The target is an Activator of Hsp90 ATPase homologue 1/2-like C-terminal domain-containing protein from Bacteroidota.

Target sequence: MITVQSTINASIDKVWEFWTQPEHIKNWSFASAEWHTPYAENDLRAGGKFKSTMAAKDGSMSFDFGGEYTLVENHKAIEYVLDDGRKVEITFTETPDGVEIIQSFDPETQNSEEMQQGGWNAILDNFKSYVEQN

Starting nanobody, numbered sequentially: QVQLQESGGGLVQPGGSLRLSCAASGDFSRVYSIGWYRQSPGKQRELVATIFFFGGTAHVYSVKGRFTISRENAKNAWYLQMNSLKPEDTGVYYCHAGGGVLGDSWGQGTQVTVSS

Predicted starting complex, target first:
């Protein structure tokens, strides 16, 4: 598994709400100069499913990103399997510096591990920026 | 920041082929996509094809079936194979690395001209 992490300067209540609620997910999930997330849904329970639609801002294309939860421990841990079978594990830990998020995921075989780690880091940076500014 | 350098542009007849290369170096710790954009004279830059960090690829409709994006991990290089080229494919082609809120990186561009 590849691991990314970030410490978010916010309460665990806020971090959890912003990570899990679709109205927040749409604002950080795949935000950039060229891309956005116009749709998200999240059935946050073991056996529940989630889906986000990522779209190019010029309307030229979109795609879905989704999976099924295998474990949800409120304010502590989330585990899921992506639609392609890859596993993701997320932990949330309160520390003196804020909430530490550790996200571990199975690599895919098309991209280098460096690029995959970089991409997941960039999304986590989007989350940190969004939470800390709102 | 990642630094990007394109090569492989040139003059080609309609129906011909070119392969563009993008050599990337520097810090990949915040890159979630690498792809190609193009700009025709007097027009805005438009997406052509991209590879996302999770392994997916996308091509805009006008090039689907003719252009293929690929990568060579050992060299940190990305390629755009352009087949069945048409005059409307003429433009400056840019390699692009998406970096989210921390910023994007662009190459300097390579000219592709499709004419007889």
């Amino acid at each position: 598994m590849i691991t990314v992490q970030s410490t978010i300067n916010a309460s665990i209540d806020k971090v959890w709400e912003f990570w899990t609620q679709p109205e927040h997910i749409k604002n950080w999930s795949f935000a950039s100069a060229e891309w956005h997330t116009p749709y998200a849904e999240n059935d946050l329970r073991a056996g529940g499913k989630f889906k986000s639609t990522m779209a190019a801002k010029d309307g030229s294309m979109s795609f879905d990103f989704g999976g099924e939860y295998t474990l949800v421990e409120n304010h502590k841990a989330i585990e899921y399997v992506l639609d392609d079978g890859r596993k993701v594990e997320i932990t949330f830990t309160e520390t003196p510096d804020g909430v530490e998020i550790i996200q571990s995921f199975d690599p895919e075989t098309q991209n280098s591990e460096e690029m995959q780690q970089g991409g997941w880091n960039a999304i986590l940076d989007n989350f940190k920026s969004y939470v800390e500014q709102n | 920041q990642v630094q990007l350098q394109e090569s492989g542009g040139g003059l080609v007849q309609p129906g011909g082929s070119l392969r563009l290369s993008c050599a990337a170096s520097g810090d990949f710790s915040r890159v979630y996509s690498i792809g190609w954009y193009r700009q025709s004279p007097g027009k805005q830059r438009e997406l052509v094809a991209t590879i996302f960090f999770f392994g997916g690829t996308a091509h805009v409709y006008s090039v689907k079936g003719r252009f293929t994006i690929s990568r060579e991990n050992a060299k940190n290089a990305w390629y755009l194979q352009m087949n069945s080229l048409k005059p409307e494919d003429t433009g400056v082609y840019y390699c692009h690395a998406g970096g989210g809120v921390l910023g994007d990186s662009w190459g300097q561009g390579t000219q592709v001209t499709v004419s007889s």

All structures and binding effects reported here are predicted, not measured.

The first mutant is F28I+F54V. Binder F28 rests against target E114, while F54, in CDR2, contacts target F63 and makes a backbone hydrogen bond to R86. Binding holds steady, per model, and the starting design remains the current lead. I28 keeps its contact, and V54 shifts to target F30, G119 and W120, perhaps trading one hydrophobic contact for another.

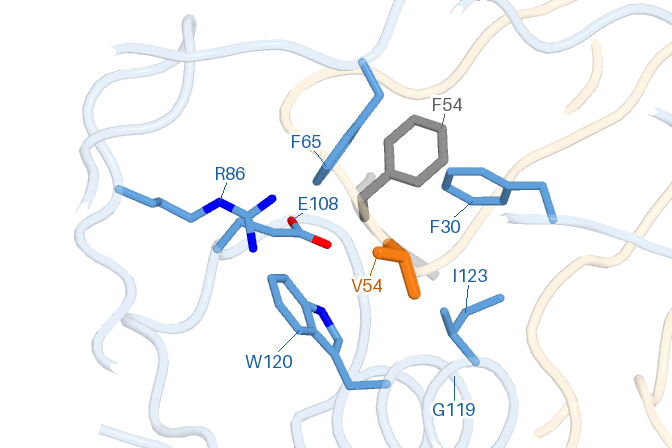
F54V with target F30, R86, G119 and W120; close-ups show old side chains gray, new ones orange and target residues blue. Here and below, any dashes link polar atoms that lie close in one sampled model; the text follows the consensus of the predictions, so the two can differ.

Next is I34F+F52N. Binder I34 touches target M115, and F52 sits against target F30, W35 and F63. With these mutations, predicted binding weakens sharply. No reliable pose emerges. A polar asparagine probably suits that aromatic patch poorly, though the bulkier F34 could also be responsible.

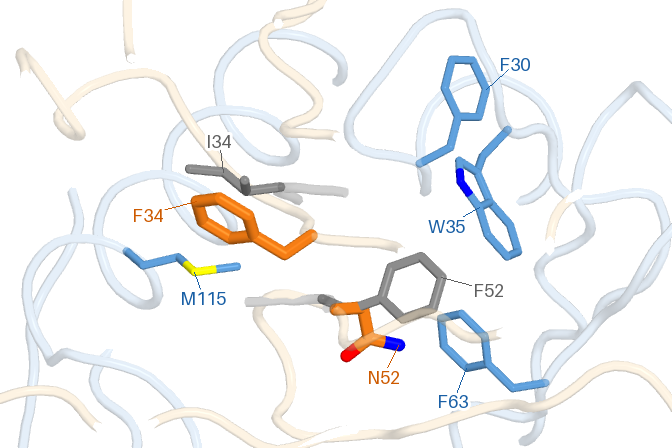
F52N and I34F with target F30, W35, F63 and M115.

I51E changes a CDR2 residue that only grazes target N111 and M115. Predicted binding strength seems level with the current lead, which stays. The glutamate is equally peripheral, which may explain why its charge is tolerated.

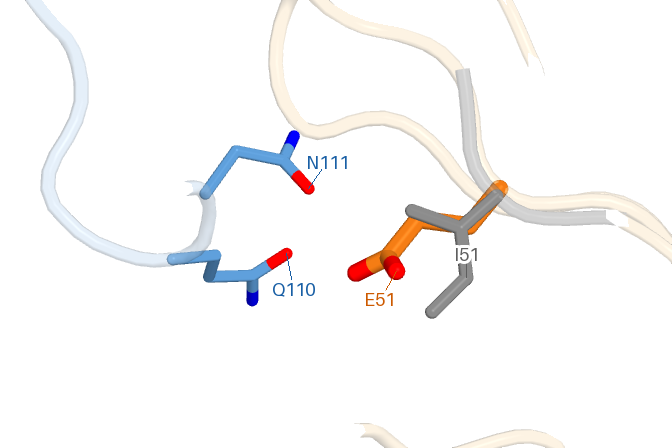
I51E with target Q110 and N111.

In R30M+D104T, the binder's CDR1 arginine starts out against target N121 and A122, salt-bridged to D125, and its D104 lies near the like-charged target E34. The predicted classification is affinity-reducing. The mutant has no dependable pose. Losing the salt bridge plausibly outweighs any relief from repulsion, but neither mutation is tested alone.

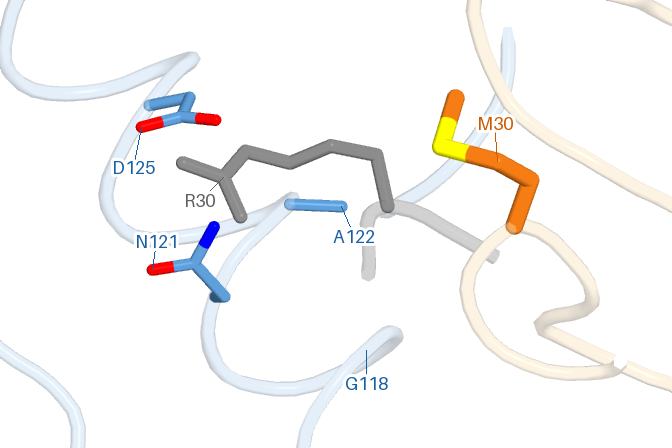
R30M with target N121, A122 and D125.

A58L+H59L alters neighbouring CDR2 residues: A58 contacts target M61, which H59 merely brushes. The computed binding call is improved, making this the current lead. L58 reaches target W35, M61 and F63, while L59 stays marginal. Fuller coverage of this hydrophobic patch by L58 is the likelier cause.

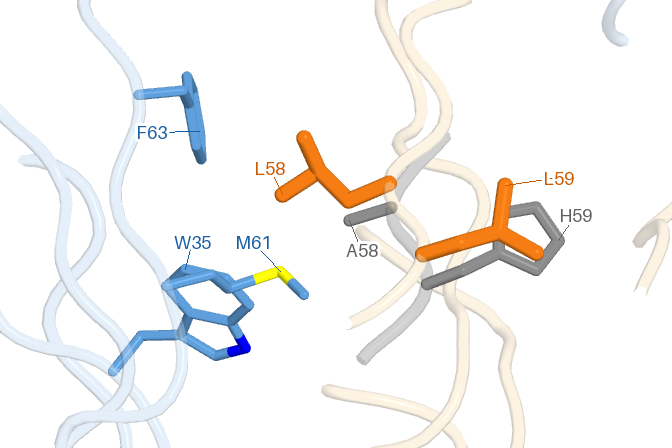
A58L and H59L with target W35, M61 and F63.

R30T+T57S+H96Y replaces the arginine paired with target D125, plus binder residues that skim target Q110 and E34. The modelled complex seems more loosely bound. T30 and Y96 find no stable partner, and S57 stays marginal. Binder CDR1 gains backbone bonds to target E114 but loses its bonds to G119 and S32, suggesting that the loop slips without its arginine.

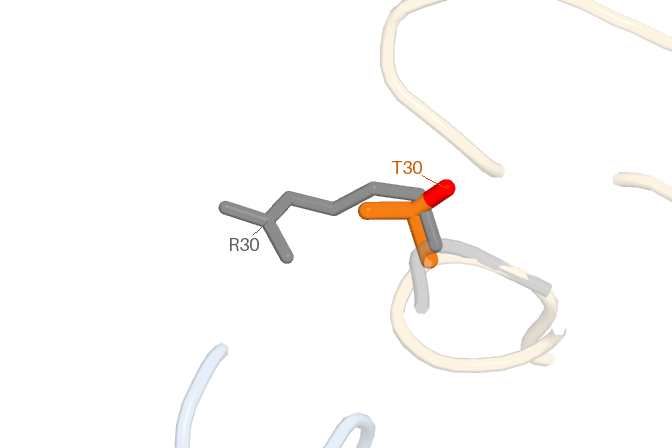
R30T, with the earlier binder overlaid on the new pose and no target residue near enough to draw.

R30G changes that same salt-bridging arginine alone. Binding drops, per model. G30 makes only a backbone hydrogen bond with target G118. This isolates the value of the side chain, and since methionine and threonine also appear in weaker mutants, its charge pairing with target D125 probably matters.

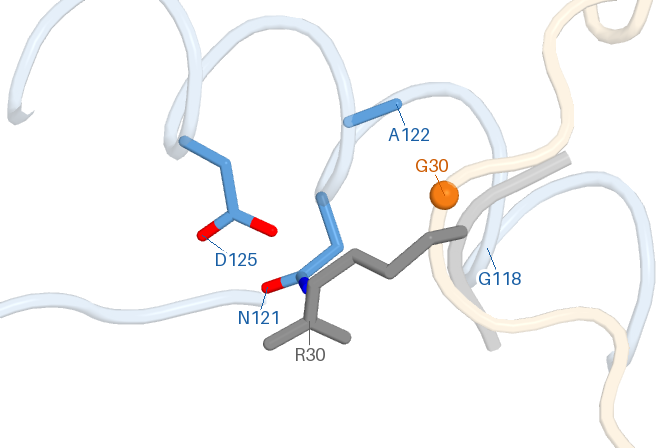
R30G with target G118, N121, A122 and D125.

S33A+L58I changes binder S33, at the fringe of target M115, and L58, which covers target W35, M61 and F63. Predicted binding holds steady, and the lead is unchanged. A33 remains peripheral, while I58 keeps M61 and F63 but loses W35. Either branched hydrophobic residue appears adequate at 58.

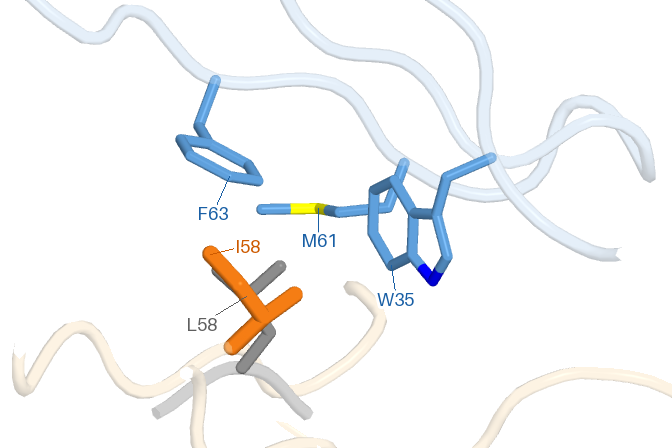
L58I with target W35, M61 and F63.

V31L enlarges a CDR1 residue whose backbone hydrogen-bonds to that of target G119. Predicted binding strength seems level with the current lead, so valine stays. L31 keeps the bond, as is reasonable for an interaction that does not use the side chain.

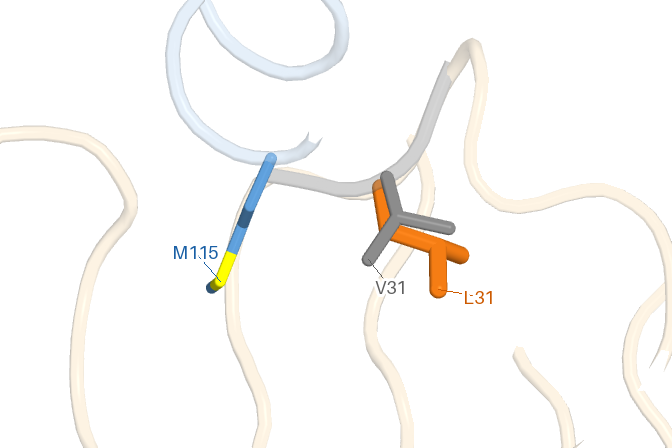
V31L with target M115.

Y32V+F53I swaps out two binder aromatics. Y32 contacts target F30 and G119 and hydrogen-bonds to S32; F53 lies against target G119, W120 and I123. The predicted classification is affinity-neutral, and neither mutation is kept. V32 touches target A31 and G119, and I53 meets N111, M115, Q116 and G119. Binder F54 takes over target W120 and I123, which may compensate for the lost rings.

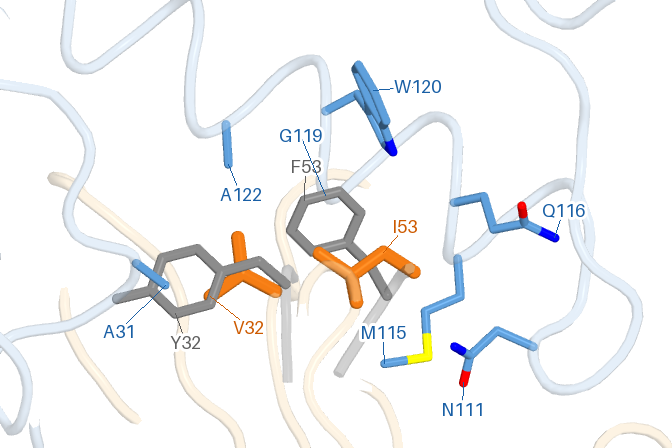
F53I and Y32V with target A31, N111, M115, Q116, G119 and W120.

F54L+G100P changes binder F54, next to target F63 and R86, and the CDR3 glycine that skirts target A31 and N126. The computed binding call is greatly weakened. No credible pose is found. Because valine was tolerated at 54 in an earlier pair, suspicion falls on proline restricting the CDR3 backbone, though leucine is not cleared.

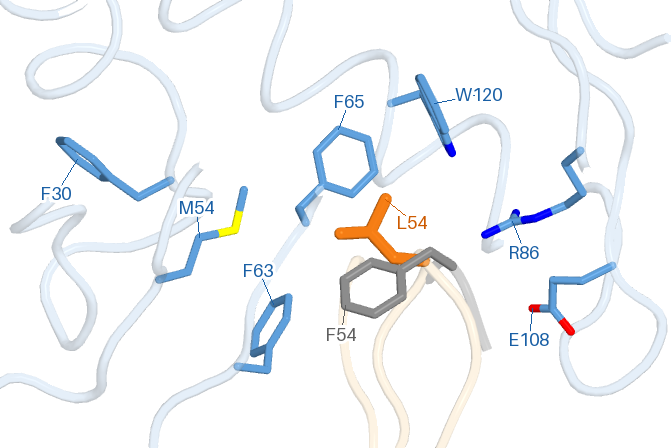
F54L with target F30, M54, F63, F65, R86 and W120.

S33I+G56P involves two lightly engaged binder residues: S33 grazes target M115, and G56 has no consistent partner. The modelled complex seems more tightly bound, and this becomes the current lead. I33 and binder T50 now contact target W35, and binder Y32 hydrogen-bonds to the backbone of target A31. P56 has no stable contact but might stiffen CDR2; the two contributions cannot be separated.

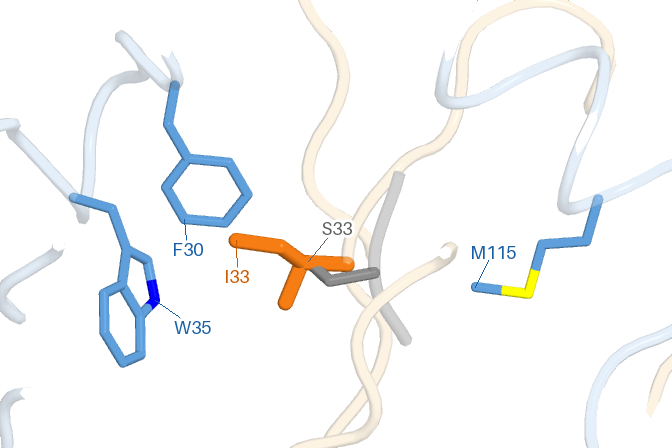
S33I with target F30, W35 and M115.

In S29Y+H96E+G99A, binder S29 starts at the edge of target G118 and N121, H96 brushes target E34, and G99 has no regular contact. Binding holds steady, per model, so the lead stands. Y29 just reaches target D125, E96 stays marginal and A99 remains unengaged. These positions probably sit too far out to matter much.

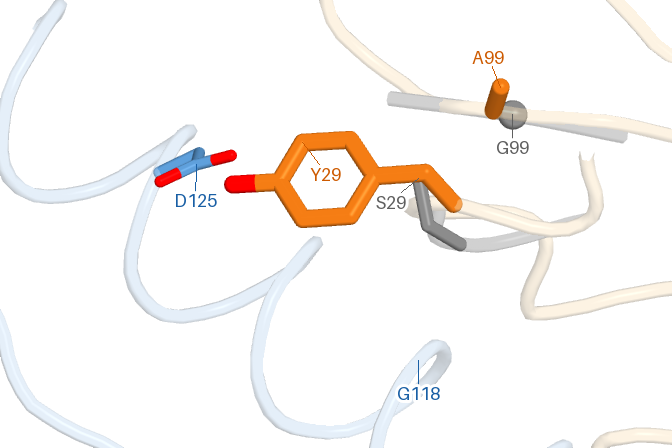
S29Y and G99A with target G118 and D125.

I33A+L102G shrinks binder I33, which touches target W35, and CDR3 L102, which has no lasting contact. With this pair, predicted binding weakens. A33 only grazes target M115, and G102 remains unengaged. The lost W35 contact may contribute, but alanine was tolerated at 33 before, so a floppier CDR3 is also plausible.

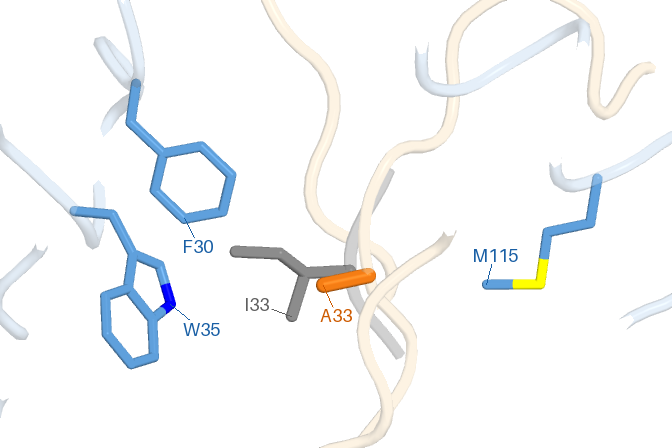
I33A with target F30, W35 and M115.

Y32W changes the CDR1 tyrosine that spans target F30, S32, G119, A122 and I123 and hydrogen-bonds to the A31 backbone. Predicted binding strength seems higher than for the current lead, which this mutant replaces. W32 gives up that bond but keeps the packing and adds target W35. The larger ring probably fills the space between the target's loop and helix better.

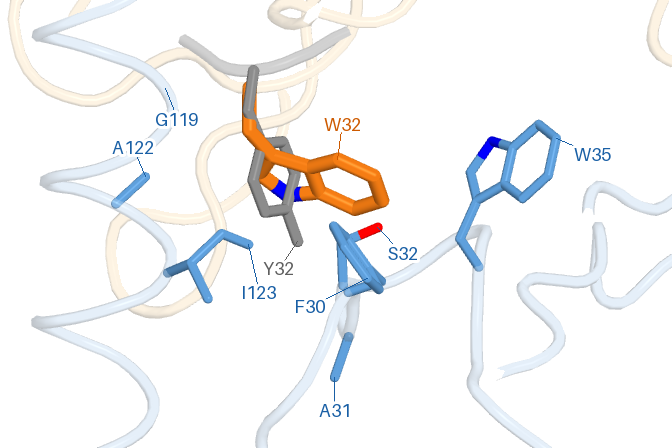
Y32W with target F30, A31, S32, W35, G119, A122 and I123.

I33S+G55M+L59H restores the binder's original residues at 33 and 59 and adds a side chain at 55. Beforehand, I33 contacts target W35, the G55 backbone bonds to target E108, and L59 skims target M61. The predicted classification is affinity-enhancing, and all three mutations carry forward. M55 lies against target F63 and F65, its backbone bonding to N111. H59 also meets F63, while S33 is unengaged. Flexible methionine suits those aromatic rings and may drive the gain, though it is not isolated. Neither I33 nor L59 appears essential.

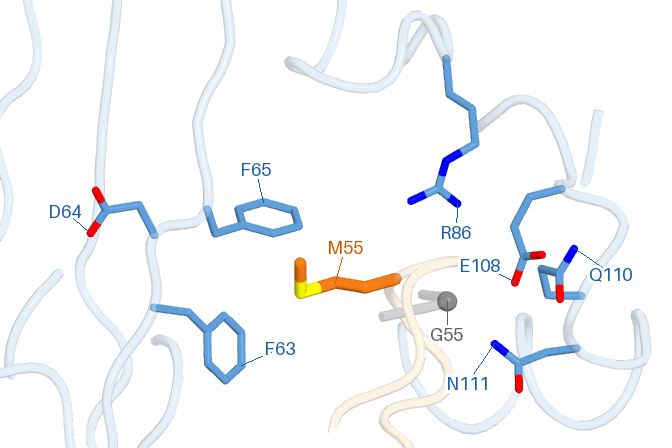
G55M with target F63, F65, E108 and N111.

P56S replaces the CDR2 proline, which by now rests against target E108 and Q110. The computed binding call is weakened. S56 keeps E108 and hydrogen-bonds to target D84, but binder F54 loses target F65, and framework R71 and N73 lose interactions with target Q110. Proline likely holds the loop in a shape worth more than the new bond.

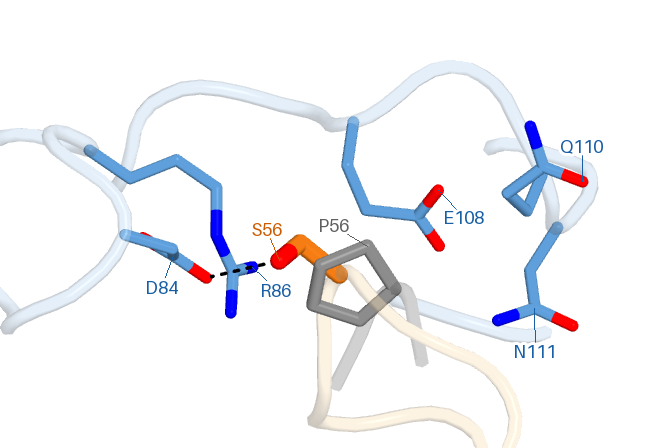
P56S with target D84, E108 and Q110.

The best design is the lead established by I33S+G55M+L59H, differing from the start by Y32W+G55M+G56P+A58L. It is predicted to bind far better than the starting nanobody, with a confidently modelled interface.

Final sequence: QVQLQESGGGLVQPGGSLRLSCAASGDFSRVWSIGWYRQSPGKQRELVATIFFFMPTLHVYSVKGRFTISRENAKNAWYLQMNSLKPEDTGVYYCHAGGGVLGDSWGQGTQVTVSS

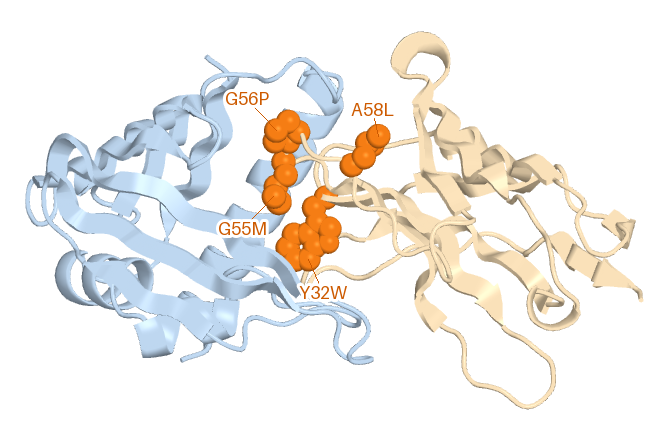
The final complex, with the target pale blue, the binder pale orange and side chains that differ from the start as orange spheres.

Against this target, the predictions favor a hydrophobic binding face with a charged anchor. In CDR1, they favor arginine at 30, paired with target D125, and tryptophan at 32, spanning target F30 and the helix at G119, A122 and I123. Binder position 31 bonds through its backbone and accepts valine or leucine.

In CDR2, they favor nonpolar side chains: F52 against target W35, M54 and F63, F54 against target F30, F65, W120 and I123, and M55 against target F63 and F65. Proline is preferred to serine at 56, probably helping framework R71 and N73 hold the target's Q110 to S112 loop. Leucine or isoleucine suits 58, although L58 makes no clear contact in the final model.

The predictions argue most directly against removing binder R30 or P56. The pairs I34F+F52N and F54L+G100P are also best avoided, and I33A+L102G costs less but is still unfavorable. Changes at peripheral binder positions such as 29, 51 and 99 bring no predicted benefit.